User: The target is bacterial ferrous iron transport protein A: MEFGANSPKPLTTFRSGDEIEIVRIPGCGMRKRLADLGITAGACIKVLRSDFSGPVLILVKCVRLAIGRGIASKIICRETSECQLQQQKDENCPA

The starting nanobody, numbered sequentially along its chain, is: EVQLQASGGGFVQPGGSLRLSCAASGYTSSINGIGWFRQAPGKEREFVSAIDRDDPSRTYYADSVKGRFTISRDNSKNTVYLQMNSLRAEDTATYYCAPILLLGSPDDYIGYDYWGQGTQVTVSS

Folding the sequences together gives this model.
Amino acid sequence: MEFGANSPKPLTTFRSGDEIEIVRIPGCGMRKRLADLGITAGACIKVLRSDFSGPVLILVKCVRLAIGRGIASKIICRETSECQLQQQKDENCPA
Amino acid sequence: EVQLQASGGGFVQPGGSLRLSCAASGYTSSINGIGWFRQAPGKEREFVSAIDRDDPSRTYYADSVKGRFTISRDNSKNTVYLQMNSLRAEDTATYYCAPILLLGSPDDYIGYDYWGQGTQVTVSS
């Protein structure tokens, strides 16, 4: 049983301030198109806002993205602490 | 860098019409569409409509605006329009246009979280 706080779950289930890693993205075509936006398996993101009805707002490689809830429910993620190192390295990230 | 400018808002009575314009520049290869969003004070920003950059027949509408709003674009693909008919008080909001990746349905989109200056639409008697 791989229960616990770090079990993979949909992006829509995380809360503002969570630092997460993308585990899986559905479909090969979708993965390619999302990769152009920095959304790939292994990518580290910070959840900026995740309400129950609006888009999920995330920060990935200094880019703020609004993710419609349909696709957000299909992106599987888990919590991680390692993403802060990547964000600290990007000196072109205005606050 | 993609820059979008929404314009054409105004004050109109219920049942009236407005046409919003979105002038776009600097498209990227990862963006296949332009979307309209709106936000009323105290509410979350919501999807209104979108159009595919290359196929103008690929249009999308939120259920709340279907049959009343029509999205289109000019032949140069530099301007996207939102024709808003049969306007209601609940359509009052600041309207924004934004470059988005369209993935097949209104809830399946991804866009940048900066949409520039919006245009105010106020529907009141």
């Amino acid at each position: 049983m791989e229960f616990g706080a770090n079990s993979p779950k949909p992006l829509t289930t995380f809360r503002s301030g969570d630092e997460i890693e993308i585990v899986r993205i559905p479909g090969c075509g979708m993965r390619k198109r999302l990769a152009d936006l920095g959304i790939t398996a292994g990518a580290c993101i910070k959840v900026l806002r995740s309400d129950f009805s609006g888009p999920v707002l995330i920060l990935v490689k200094c880019v703020r993205l609004a993710i419609g809830r349909g696709i957000a429910s299909k992106i599987i993620c888990r919590e991680t602490s390692e993403c802060q190192l990547q964000q600290q390295k990007d000196e072109n990230c205005p606050a | 860098e993609v820059q979008l400018q929404a314009s054409g808002g105004g004050f109109v009575q219920p049942g009236g019409s407005l046409r919003l314009s979105c002038a776009a520049s600097g498209y990227t290869s990862s963006i296949n569409g332009i979307g309209w969003f709106r936000q009323a004070p105290g509410k979350e920003r919501e999807f209104v409509s979108a159009i595919d950059r290359d196929d103008p027949s690929r249009t999308y509408y939120a259920d709340s605006v279907k049959g009343r709003f029509t999205i289109s674009r000019d032949n140069s693909k530099n301007t996207v329009y939102l024709q808003m008919n049969s306007l209601r008080a609940e359509d009052t909001a600041t309207y924004y246009c934004a470059p988005i990746l369209l993935l097949g349905s209104p809830d399946d989109y991804i866009g940048y979280d900066y949409w520039g200056q919006g245009t105010q639409v106020t529907v009141s008697s």

Expert: All structures and binding changes here are computed predictions, not measurements.

User: Does D107N in CDR3 make the binder less effective?

Expert: No, it is predicted to be more effective. The backbone at 107 keeps its hydrogen bond to target G70 and adds one to R69. Since these are main-chain bonds, the neutral amide may help indirectly, by adjusting the loop. This variant becomes the parent sequence.

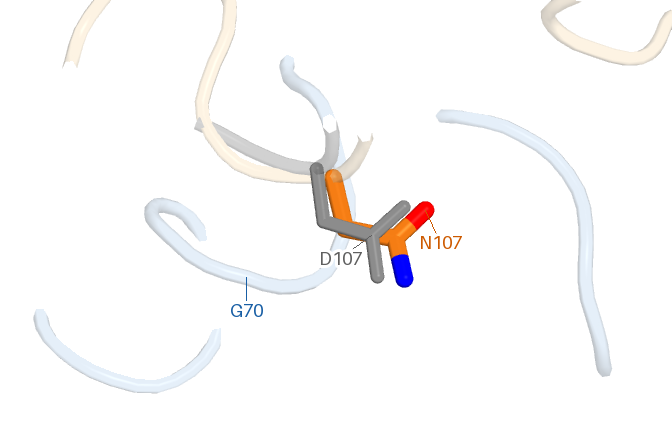
D107N beside target G70, with the old side chain gray, the new one orange and the target blue. Each close-up shows one of several predicted models, with close polar atoms joined by dashes; the description keeps to bonds found in a majority of the models.

User: How does the CDR3 variant L101I, Y109E, D113G compare with the parent sequence?

Expert: Its predicted affinity falls far short, with no reliable placement on the target. In the parent sequence, L101 touches target R33, Y109 rests on G68, and D113 forms a salt bridge with R64. Losing the ring or the charge pair could hurt, but their effects cannot be separated.

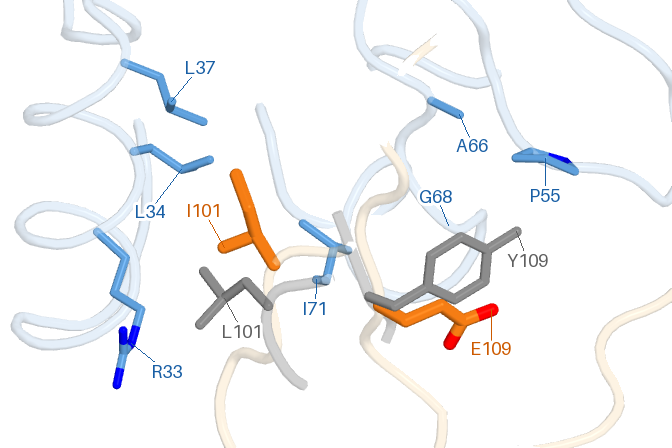
Y109E and L101I near target R33, L37, P55 and G68.

User: Where does G104L with G111A, both in CDR3, stand?

Expert: Ahead in predicted binding, so both carry forward. Position 104 has no lasting contact either way, and 111 keeps its backbone bond to target A66, where alanine may stiffen the loop. Binder L102 takes over contacts with target R33 and I71 from L101 and L103, while D108 loses its salt bridge to target K74.

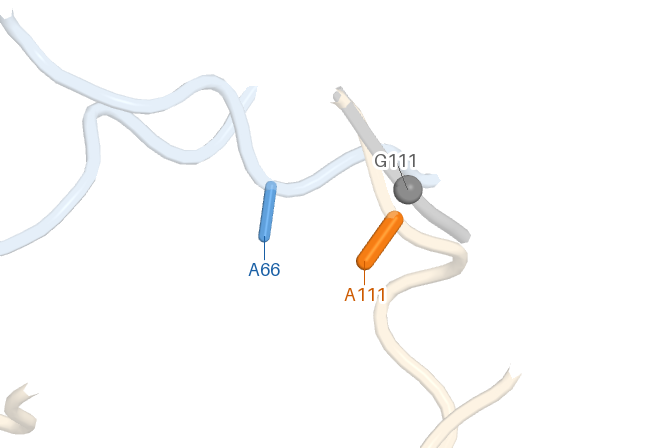
G111A beside target A66.

User: Does L102Q with D108V weaken binding?

Expert: Yes, the predicted loss is large, and the binding position becomes uncertain. Glutamine puts a polar group where L102 meets target R33 and I71. Valine cannot make D108's side-chain hydrogen bond to the target I71 backbone. Either could be responsible.

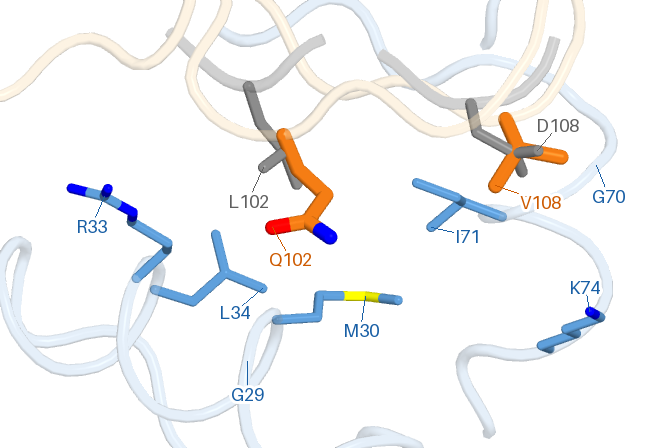
D108V and L102Q near target R33, G70, I71 and K74.

User: How does N107G compare in affinity?

Expert: It falls far short in the prediction. The backbone bond to target G70 survives, but the one to R69 goes, and binder I110 loses target L37. Glycine may loosen this stretch, and D108's renewed salt bridge with target K74 does not compensate.

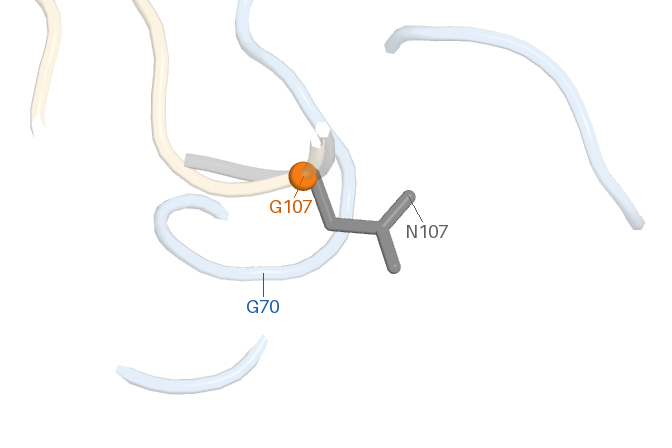
N107G beside target G70.

User: Where do N107E, D108V and I110Y together leave the binder?

Expert: Far behind in predicted binding, without a dependable docked structure. CDR3's I110 normally nestles among target L34, L37, L65 and I67, a hydrophobic patch where tyrosine may be too bulky. D108's hydrogen bond is also removed and 107 changes, so the cause is unresolved.

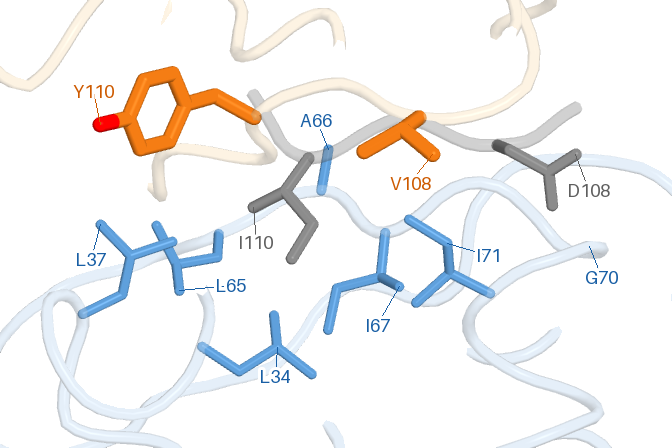
I110Y and D108V, overlaid on the parent sequence's pose, near target L34, L37, I67 and I71.

User: Is the D108R, Y109S, I110L variant less effective?

Expert: Yes, it is predicted to be much less so, and finds no convincing fit. Arginine reverses the charge near target K74, serine removes the ring lying on target P55 and G68, and leucine moves the branch point at 110. Any of these might contribute.

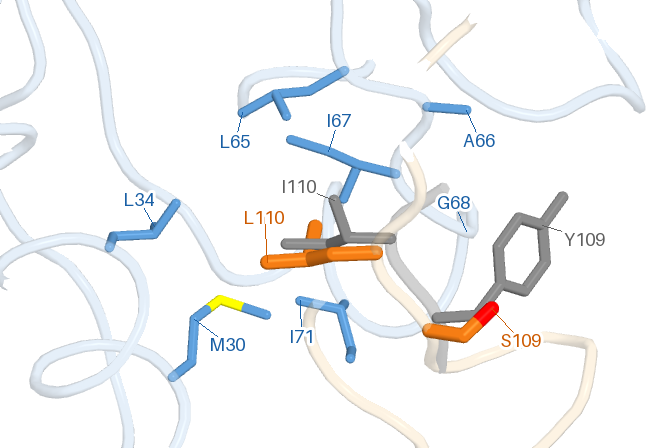
I110L and Y109S near target L34, L65, I67 and G68.

User: How does Y109H, I110W, D113Y measure up?

Expert: Its computed affinity is far lower, and its placement is unreliable. Tryptophan may overfill the space I110 occupies, histidine offers target P55 a smaller ring, and tyrosine cannot reproduce D113's salt bridge with target R64.

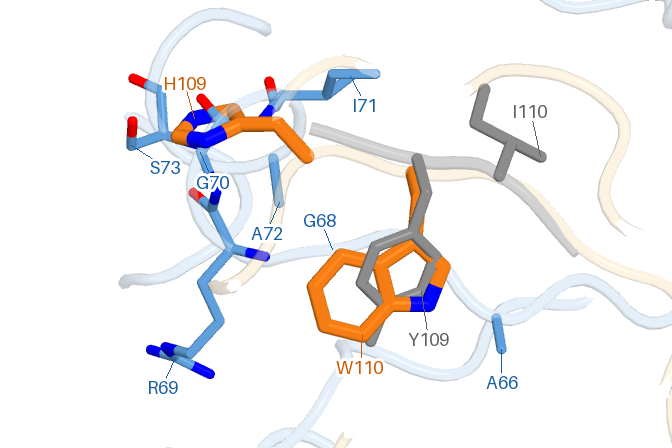
I110W and Y109H, overlaid on the parent sequence's pose, near target A66, G68 and I71.

User: Where does I110M alone stand?

Expert: Far behind in predicted binding. Methionine still reaches target L34, L37, L65 and I67, but binder N107 loses its backbone bond to target R69. Hydrophobicity alone seems insufficient, and isoleucine's stiffer, branched shape may matter.

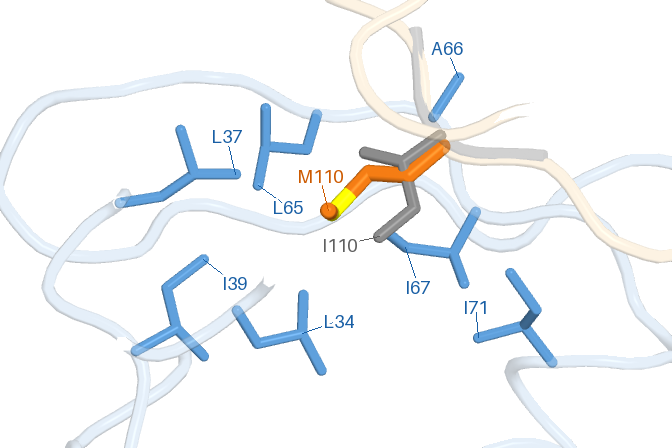
I110M among target L34, L37, L65 and I67.

User: Does L101M with A111G reduce binding?

Expert: Yes, sharply, according to the prediction. M101 keeps target L37 and adds L65, and G111 still bonds to target A66, but binder D113 slips off target L65. Both new residues are more flexible, which may outweigh the added contact.

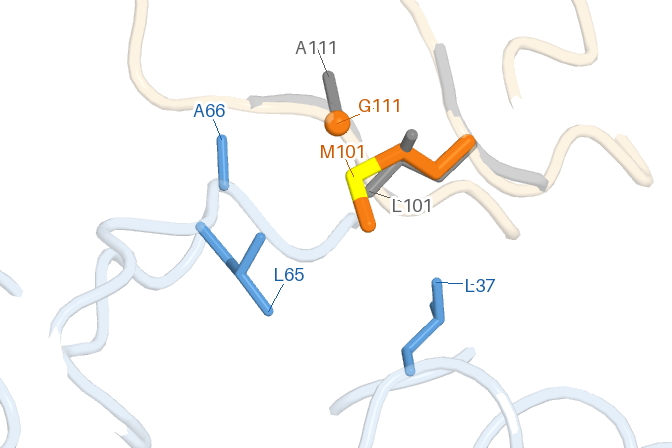
L101M and A111G near target L37, L65 and A66.

User: How does N32D in CDR1, with Y109H and A111F, compare?

Expert: Predicted affinity falls far short. Binder position 32 turns its hydrogen bond with target R33 into a salt bridge, and F111 leans on target A66. However, H109 loses tyrosine's packing on target P55 and G68, and framework E44 loses target D51 and S53. Those losses may dominate.

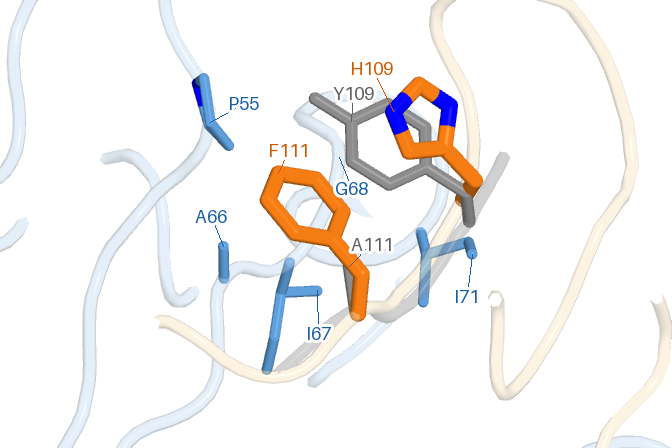
Y109H and A111F near target P55, A66 and G68.

User: Where does N107S with I110G stand?

Expert: Far behind in the prediction, with no trustworthy arrangement on the target. Glycine removes the whole side chain that fills the patch around target L37 and I67. That is a plausible cause, though the substitution at 107 may contribute.

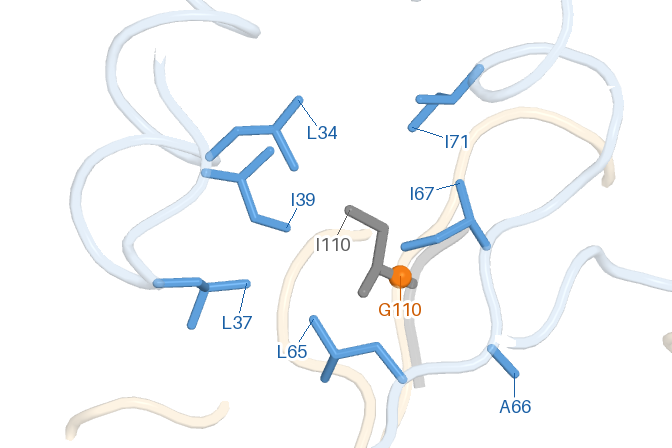
I110G facing target L34, L37, L65 and I67.

User: Do L101S, N107A and Y109I make the binder less effective?

Expert: Yes, the computed drop is large, and docking is uncertain. Serine gives up leucine's hydrophobic contact with target L37, isoleucine replaces the flat ring over target P55 and G68, and alanine alters the segment bonded to target R69 and G70. None is isolated here.

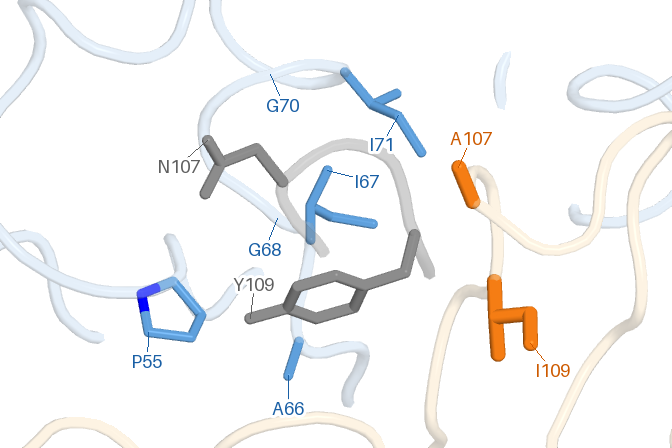
Y109I and N107A near target P55, G68 and G70.

User: How does N107G, I110V, A111G compare?

Expert: It falls short in predicted affinity. G107 loses the bond to target R69, and the shorter V110 keeps target L37, L65 and I67 but misses L34, which binder L102 now touches. The drop is smaller than for N107G alone, so these effects do not seem simply additive.

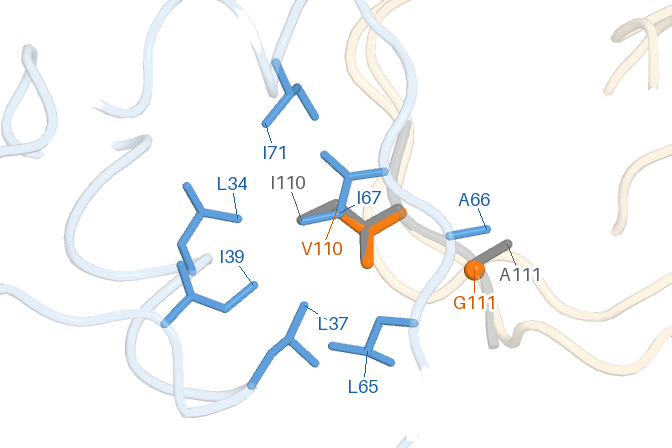
I110V and A111G near target L34, L37, A66 and I67.

User: Where does A111G stand by itself?

Expert: Far behind in predicted binding. The backbone bond to target A66 remains, but binder D113 loses target L65, and E44 loses its bond to the target S53 backbone. This reversion isolates the value of alanine, whose methyl group probably steadies the loop against the target strand.

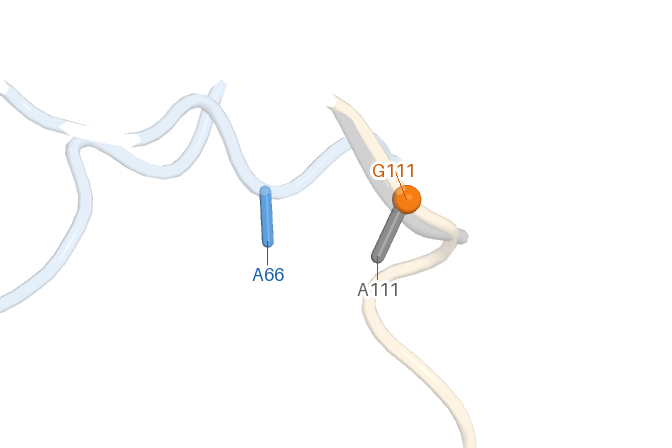
A111G beside target A66.

User: Does D52S in CDR2, with N107D and Y112P, weaken binding?

Expert: Yes, it is predicted to be weaker. Position 52 has no persistent contact either way, and D107 keeps the bonds to target R69 and G70. CDR3's Y112 lies against target V63 and L65, whereas proline only grazes R64, L65 and A66. That lost packing is the likeliest explanation.

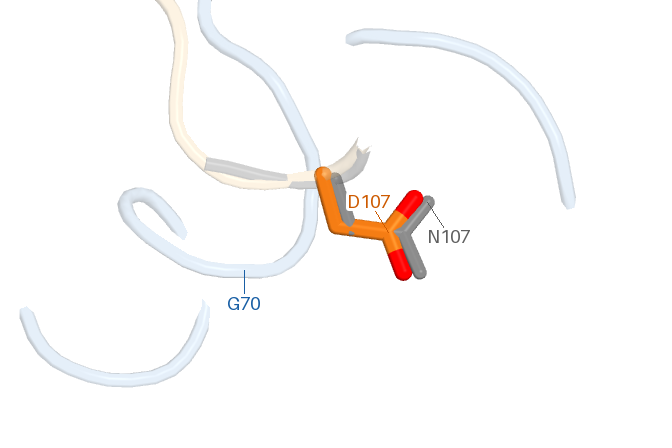
N107D beside target G70.

User: How does N32K with the CDR3 substitutions S105G and N107D compare?

Expert: It outperforms the parent sequence in predicted affinity, and all three carry forward. K32 gives up the hydrogen bond to target R33, position 105 stays out of steady contact, and D107 retains the bonds to target R69 and G70. Binder I110 gains target I71, but the contacts do not reveal which substitution helps.

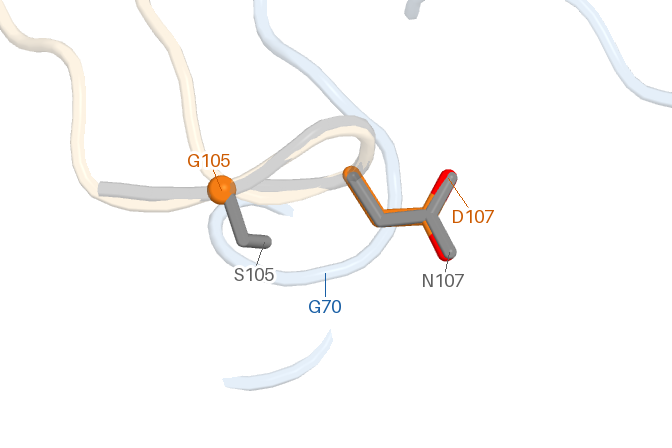
N107D and S105G near target G70.

User: Where does P56G in CDR2 stand?

Expert: About level in predicted binding. Neither proline nor glycine makes lasting contact with the target, which may explain the tolerance. The parent sequence keeps P56.

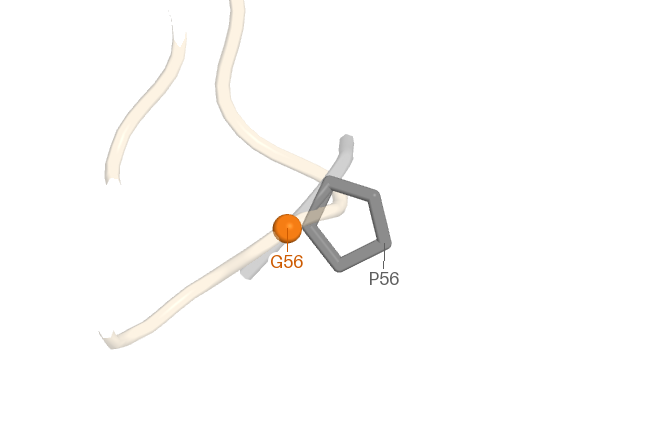
P56G, with no target residue close enough to be drawn.

User: Which design is best overall, and what does this target want?

Expert: The best carries N32K, G104L, S105G and G111A, with 107 back to aspartate. It is predicted to bind far better than the start, through a confidently modelled interface. Its sequence is: EVQLQASGGGFVQPGGSLRLSCAASGYTSSIKGIGWFRQAPGKEREFVSAIDRDDPSRTYYADSVKGRFTISRDNSKNTVYLQMNSLRAEDTATYYCAPILLLLGPDDYIAYDYWGQGTQVTVSS

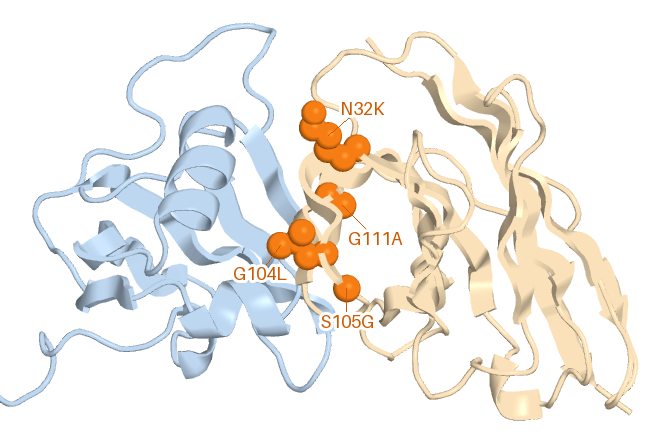
The final complex, with the target pale blue, the binder pale orange and side chains that differ from the start as orange spheres.

The predictions favor a CDR3 whose backbone pairs with target R64, A66, G68, R69 and G70, supported by alanine at 111 and aspartate or asparagine at 107. They favor isoleucine at 110, against target L37, L65, I67 and I71.

The best design also keeps leucines at 101 and 102 against target L37, R33 and I71, and tyrosines at 109 and 112 over P55, G68, V63 and L65. For polar contacts, D108 bonds to the target I71 backbone, D113 pairs with R64, and framework E44 bonds to the loop around S53. Support for these is less direct, since E44 is never varied and the others change only in combinations.

The predictions argue against glycine at 107 or 111 and methionine at 110. Less conclusively, they disfavor large aromatics or glycine at 110 and proline at 112. Added salt bridges with target K74 or R33 do not rescue variants that lose packing or backbone bonds elsewhere.